User: An exposed phenylalanine sits on a strand of my target, the cystatin fetuin-A-type domain of antihemorrhagic factor HSF from Protobothrops flavoviridis. I have a 70-residue minibinder for that face.

Target: RNCSKCPILLPPNNPHVVDSVEYVLNKHNEKLSGHIYEVLEISRGQHKYEPEAYYLEFVIVEINCTAQEAHDDHHQCHPYTAGEDHIAFCRSTVFRSHASLEKPKDEKFESNCV

Starting binder: MAEETLRVFFLTPDGKKAYVEVEIRNPELAEKARRERQMEYDSLPEEVKREIEEYRRRGYTLLAILPRQQ

Predicted complex (target, then binder):
């Protein structure tokens, strides 16, 4: 018990990890004027208690829809095939208040996707 | 000893994302896989390409070829 404030590794399918990735990706997509991205895989998720934060590593794939088209329930969107610049690798941090919300809303975050 | 694992990601015919693991034993390719974040289809061994083409014939769509991360 040498580091009670160190990040702890969580399963990539942990609901809080998933919700945090979705939050960041939604914020990323909101800034795009072209085609948006979906999660291909969550590579790593860590949780730190104080200050509460999730550290996220995930991969995204471009889909053949804009944000407006994806919002339309009647529009079909599909990921692009491999072999082009349709994949990006993201490292992100989502900061949470200690009074936890089930899903992130208006949380501070940092993100870099390349 | 100089083998590496690739995760080959597909969109399944029913619209889900999944991957399979494929080993590569070629030393030069294994070294490239350790340096790269993703691999090009054309750089894969022929037996791996044949496996991917088998999936494509069954309606799978290749999305990405990602080395196992450290």
């Amino acid at each position: 018990r040498n580091c009670s404030k160190c990040p702890i590794l969580l399963p990539p399918n942990n609901p809080h990890v998933v919700d945090s990735v979705e939050y960041v990706l939604n914020k990323h997509n909101e800034k795009l004027s072209g085609h948006i991205y979906e999660v291909l895989e969550i590579s790593r998720g860590q949780h730190k208690y104080e200050p509460e934060a999730y550290y996220l590593e995930f991969v995204i794939v471009e889909i053949n829809c804009t944000a407006q088209e994806a919002h339309d329930d009647h529009h079909q969107c599909h990921p692009y095939t491999a072999g082009e610049d349709h994949i990006a690798f993201c490292r992100s941090t989502v900061f949470r208040s200690h009074a936890s919300l089930e899903k992130p809303k208006d949380e501070k975050f940092e993100s870099n996707c390349v | 000893m100089a083998e590496e694992t690739l995760r080959v990601f597909f969109l399944t015919p029913d619209g889900k994302k999944a991957y399979v693991e494929v080993e590569i034993r070629n030393p030069e390719l294994a070294e490239k896989a350790r340096r790269e974040r993703q691999m090009e289809y054309d750089s894969l061994p022929e037996e791996v390409k044949r496996e991917i083409e088998e999936y494509r014939r069954r309606g799978y769509t290749l999305l990405a070829i990602l080395p196992r991360q450290q």

Advisor: The structures and every verdict on binding here are computed, not measured. Each design mutates the binder and is compared with the running best, initially your starting sequence.

User: Binder Arg7 forms a salt bridge with target Glu41, while Leu11 and Arg37 touch target Pro79 and Phe89, respectively. Do Arg7Ile, Leu11Arg and Arg37Asn improve recognition?

Advisor: No, predicted recognition worsens greatly. No reliable pose emerges, possibly because several interface positions change chemistry together.

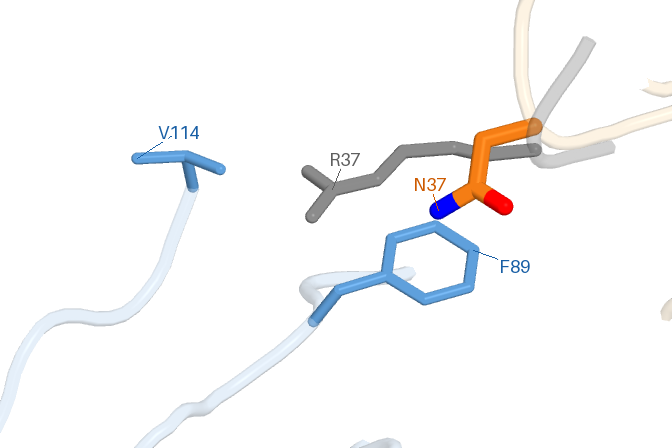
Arg37Asn overlaid on the earlier pose near target Phe89 and Val114, with the old side chain gray, the new orange and target residues blue. These views use one predicted model apiece and draw its polar contacts as dashes; the description keeps to bonds found in a majority of the models.

User: I'm considering Phe9His, Glu47Asp and Leu63Ile. Phe9 touches target Leu40 and Glu41, Leu63 touches target Leu40 and Pro79, and helical Glu47 has no steady partner. Worth it?

Advisor: Probably, yes. A gain is predicted, making this the running best. His9 keeps target Leu40 and hydrogen-bonds to Glu41, while Ile63 retains leucine's partners. A polar ring may suit that acidic neighbor better.

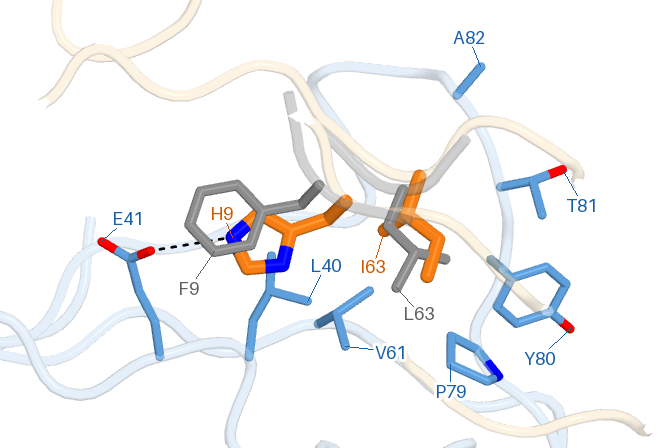
Leu63Ile and Phe9His near target Leu40, Glu41 and Pro79.

User: Leu11 now touches target His78, Pro79 and Thr81; Gln38 meets target Ile87; Ile63 touches target Leu40 and Pro79. Do Leu11Thr, Gln38Glu and Ile63Leu make the binder stick better?

Advisor: No, modelled binding is worse. Thr11 only grazes target Pro79, Glu38 grazes target Phe89, and Leu63 trades target Leu40 for Thr81. Thinner hydrophobic packing may be responsible.

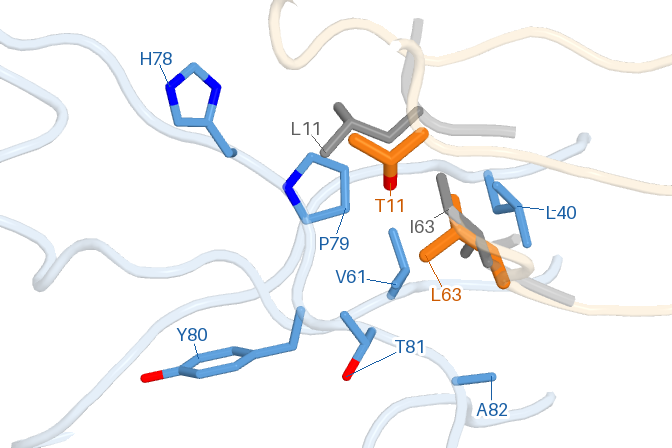
Ile63Leu and Leu11Thr near target Leu40, Pro79 and Thr81.

User: Do His9Trp, Leu11Gln and Arg37Val improve recognition? His9 hydrogen-bonds to target Glu41, Leu11 rests against the target's His78 loop, and Arg37 against its Phe89.

Advisor: No, predicted recognition falls sharply, without a dependable pose. Tryptophan might crowd the site, but the cause is unresolved.

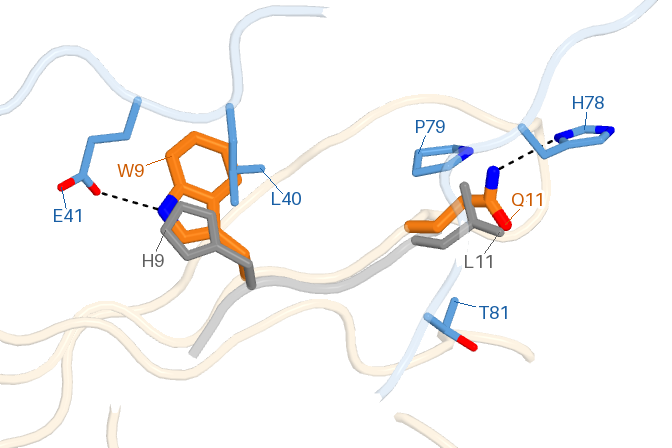
Leu11Gln and His9Trp near target Leu40, Glu41 and Pro79.

User: Are Leu11Trp and Ile63Phe worth it? Both original residues lie on strands and touch target Pro79.

Advisor: Probably not; binding is predicted to fall. Trp11 hydrogen-bonds to target His78 and Phe63 reaches target Val61, but binder Leu66 loses target Val59. The larger rings may displace the sheet.

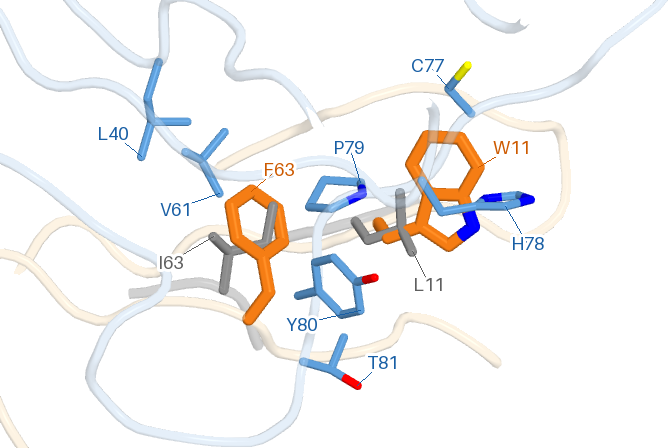
Ile63Phe and Leu11Trp near target Val61, His78 and Pro79.

User: Gly15 skims target His78, and Glu40 sits near the similarly charged target Glu84. Do Gly15Thr and Glu40His tighten binding?

Advisor: No, computed binding stays roughly level, so neither is kept. Thr15 settles against target His78 and His40 has no lasting partner. Added packing and less repulsion look helpful, so the contacts don't explain this.

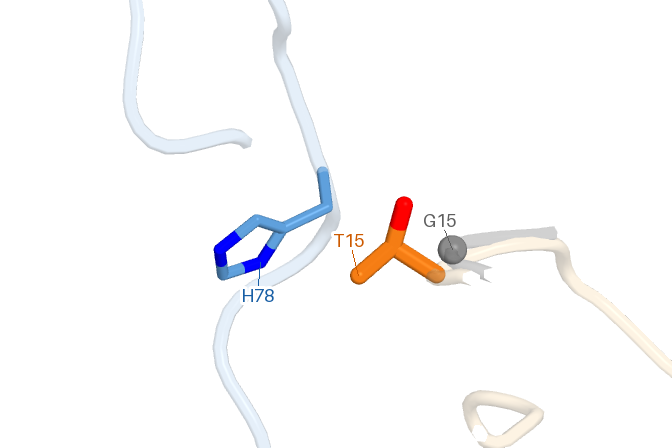
Gly15Thr beside target His78.

User: Do the loop mutations Arg37Tyr, Glu40Trp and Arg68Leu confer better recognition? Arg37 touches target Phe89, Glu40 neighbors target Glu84, and Arg68 has no stable contact.

Advisor: No, predicted recognition is far worse, and placement is uncertain. The bulky rings may be hard to accommodate.

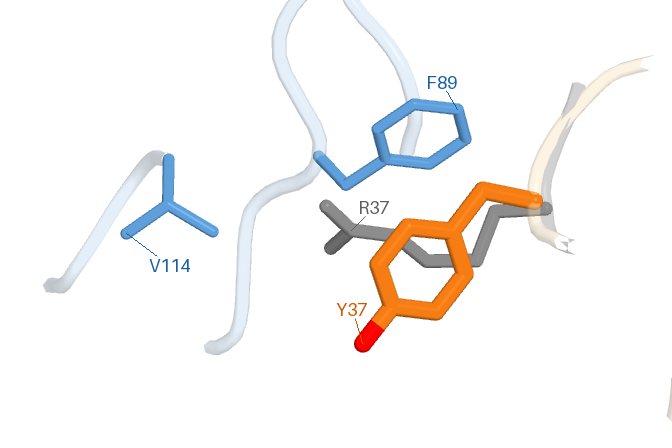
Arg37Tyr overlaid on the earlier pose near target Phe89 and Val114.

User: Glu40 still faces target Glu84, and Thr61, on the third strand, touches target Thr81. Are Glu40Phe and Thr61Lys worthwhile?

Advisor: Probably, yes. Binding is expected to rise, and both join the running best. Phe40 lies against target Glu84, while Lys61 keeps target Thr81. Replacing repulsion with packing plausibly helps, though lysine could also suit this acidic region.

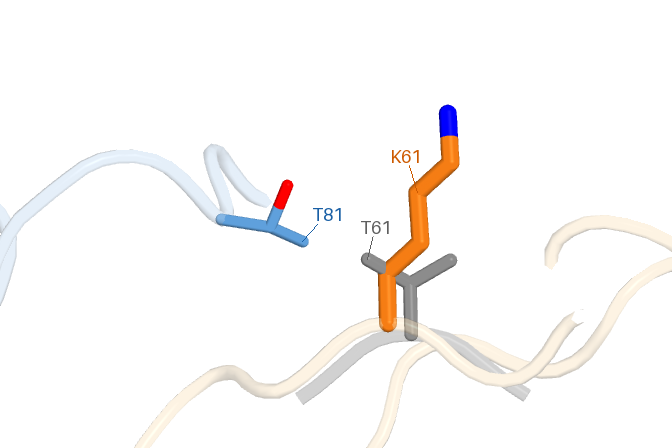
Thr61Lys beside target Thr81.

User: Do Gln38Arg and Ile52Val make it stick better? Loop residue Gln38 now touches target Ile87 and Phe89; helical Ile52 lacks steady contact.

Advisor: Yes, modelled binding improves, giving a new running best. Arg38 keeps those partners. Binder Tyr41 gains a backbone hydrogen bond to target Glu84, binder Leu62 also meets Glu84, and binder Gln69 reaches target Ser43. Arginine may help seat the loop, although its effect isn't isolated.

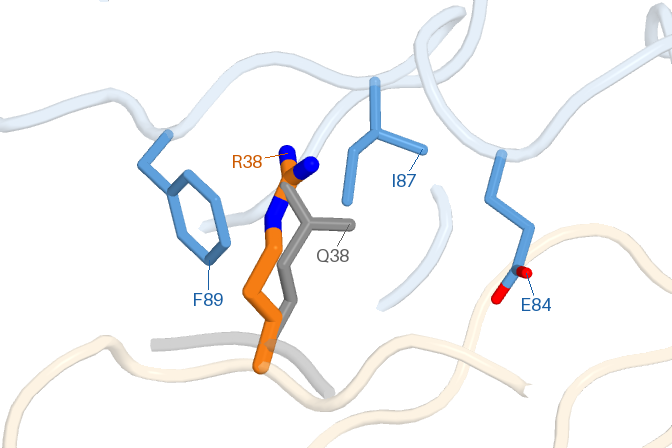
Gln38Arg near target Glu84, Ile87 and Phe89.

User: Do Ala30Val and Glu51Lys improve recognition? Both sites are helical, without persistent target contacts.

Advisor: No; predicted recognition is about the same, and the running best stands. Neither replacement engages the target, which probably explains it.

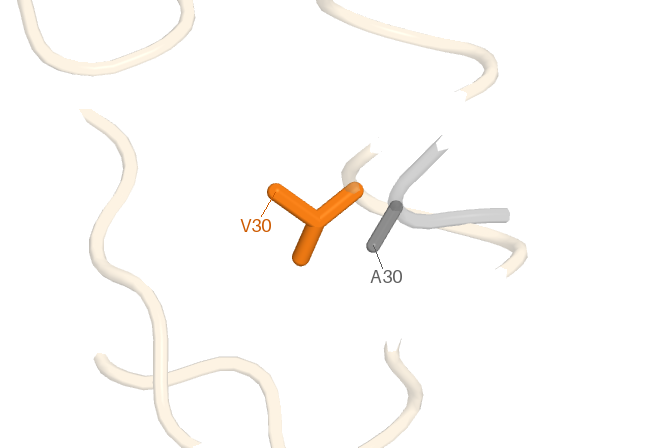
Ala30Val, with no target residue close enough to draw.

User: Phe40 touches target Glu84, Ile63 now touches target Leu40, Val61 and Pro79, and Glu53 has no regular partner. Are Phe40Glu, Glu53Asp and Ile63Leu worth trying?

Advisor: Probably not; a large drop is predicted. Leu63 exchanges target Leu40 and Val61 for Thr81. Glu40 puts negative charge beside target Glu84, which loses binder Tyr41 and Leu62, and binder Arg37 nears target Arg91. Repulsion and shifted packing likely combine.

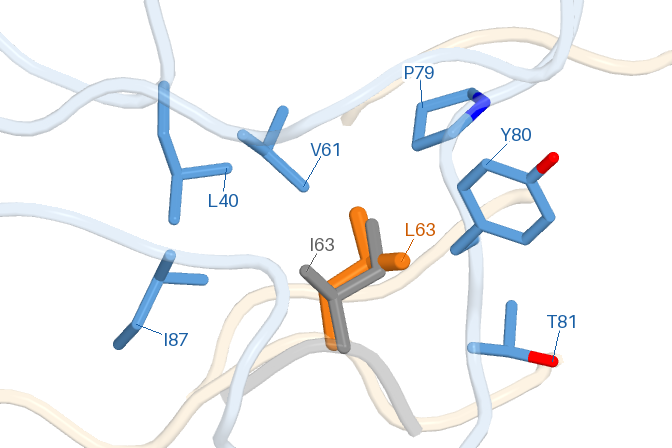
Ile63Leu near target Leu40, Val61 and Thr81.

User: Arg38 rests on target Ile87 and Phe89, and Ile63 on the target's Leu40 patch. Do Arg38Ile and Ile63Met strengthen binding?

Advisor: No, computed binding is much weaker. Ile38 keeps arginine's partners, but Met63 swaps target Leu40 and Val61 for Thr81, and binder Tyr41 and Leu62 release target Glu84. Shape seems to matter beyond hydrophobicity.

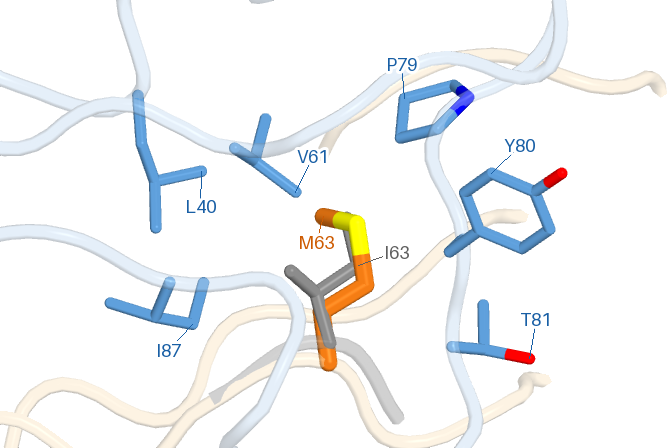
Ile63Met near target Leu40, Val61 and Thr81.

User: Do the reversions Phe40Glu and Lys61Thr improve recognition? Phe40 touches target Glu84, and Lys61 target Thr81.

Advisor: No, predicted recognition worsens. Thr61 retains target Thr81, but binder Tyr41 and Leu62 lose target Glu84, and binder Ile63 loses target Val61. Repulsion from Glu40 may unsettle the loop.

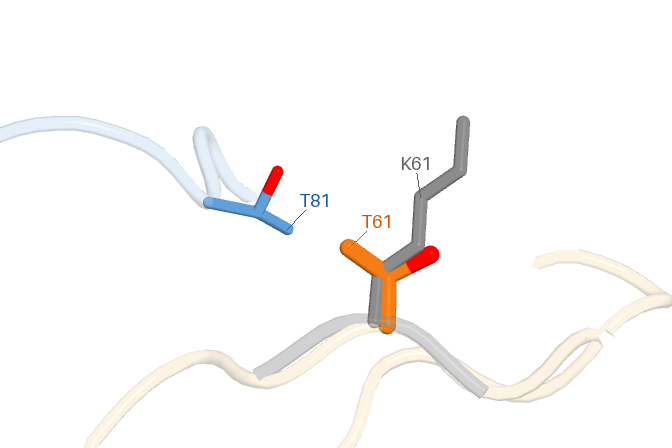
Lys61Thr beside target Thr81.

User: What about Lys61Arg and Ala64Leu? Lys61 meets target Thr81, and Ala64 target Ile87. Worth it?

Advisor: Probably not; binding is predicted to fall steeply, with no trustworthy pose. Leucine may not fit in alanine's space, though arginine could contribute.

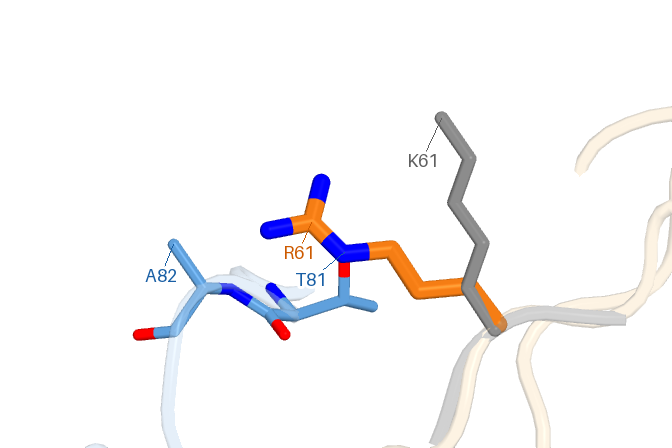
Lys61Arg overlaid on the earlier pose near target Thr81 and Ala82.

User: Leu62 touches target Glu84, and Ile63 target Leu40, Val61 and Pro79. Do Leu62Phe and Ile63Lys help it stick?

Advisor: No, expected binding is far worse, and no convincing pose appears. Burying lysine's charge in a nonpolar patch is a plausible cause.

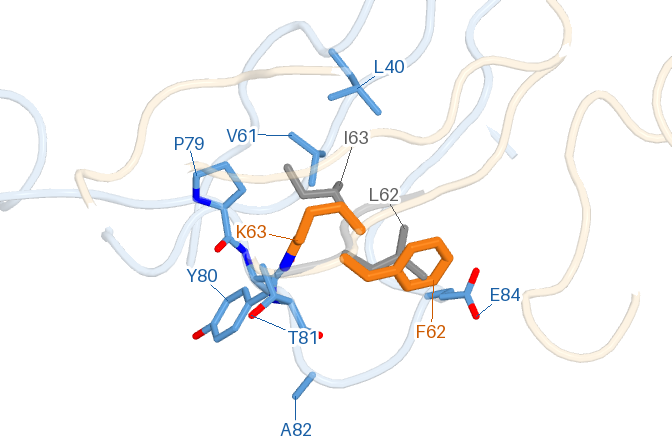
Ile63Lys and Leu62Phe overlaid on the earlier pose near target Leu40, Val61 and Glu84.

User: Do Arg38Leu and Tyr41Arg improve recognition? Arg38 contacts target Ile87 and Phe89; Tyr41 has the backbone hydrogen bond to target Glu84.

Advisor: No, modelled recognition declines. Leu38 shifts to target Glu84, Arg41 disengages, and binder Leu62 and Ile63 lose target Glu84 and Val61, respectively. This suggests the loop supports the third strand's packing.

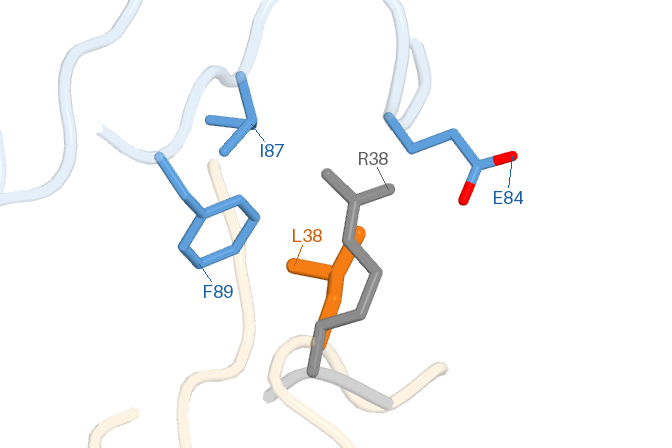
Arg38Leu near target Glu84, Ile87 and Phe89.

User: Arg7 and Lys17 form salt bridges with target Glu41 and Glu38, respectively; Leu66 touches target Glu41, Val59 and Phe89. Are Arg7Trp, Lys17Glu and Leu66Glu worth it?

Advisor: Probably not; a large loss is predicted, with no credible pose. Removing the bridges and introducing acids near target glutamates and nonpolar residues likely hurts.

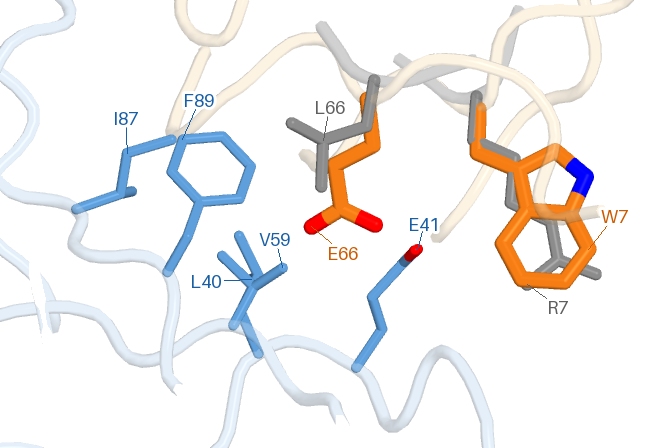
Leu66Glu and Arg7Trp overlaid on the earlier pose near target Glu41, Val59 and Phe89.

User: Which design is best overall?

Advisor: The one carrying Phe9His, Gln38Arg, Glu40Phe, Glu47Asp, Ile52Val, Thr61Lys and Leu63Ile. It is predicted to bind far better than the start, with a confidently modelled interface.

Its sequence: MAEETLRVHFLTPDGKKAYVEVEIRNPELAEKARRERRMFYDSLPEDVKREVEEYRRRGYKLIAILPRQQ

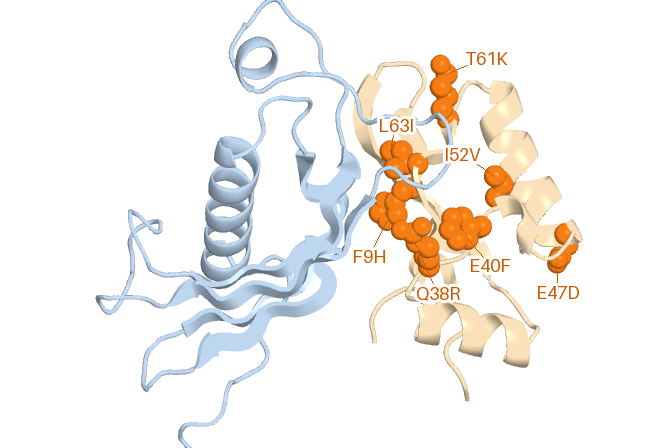
The final complex, with the target pale blue, the binder pale orange and side chains differing from the start as orange spheres.

User: What does this target want from a binder?

Advisor: Mutations come in groups here, so individual preferences are inferences. The predictions favor a closely fitted nonpolar sheet: binder Ile63 on target Leu40, Val61 and Pro79; small Ala64 on target Ile87; Leu66 on target Val59 and Phe89; and Leu11 against target His78 and Thr81.

Around it, they favor partners for the target's acids: binder Arg7 and His9 for target Glu41, Lys17 for target Glu38, and Phe40 packing and Tyr41's backbone hydrogen bond for target Glu84. Long, basic side chains complete the rim, with binder Arg37 and Arg38 over target Phe89 and Lys61 by target Thr81.

They disfavor an acid facing target Glu84, loss of the salt bridges, and extra bulk or charge in the nonpolar center. Every design replacing binder Ile63, even with leucine, is predicted to bind worse.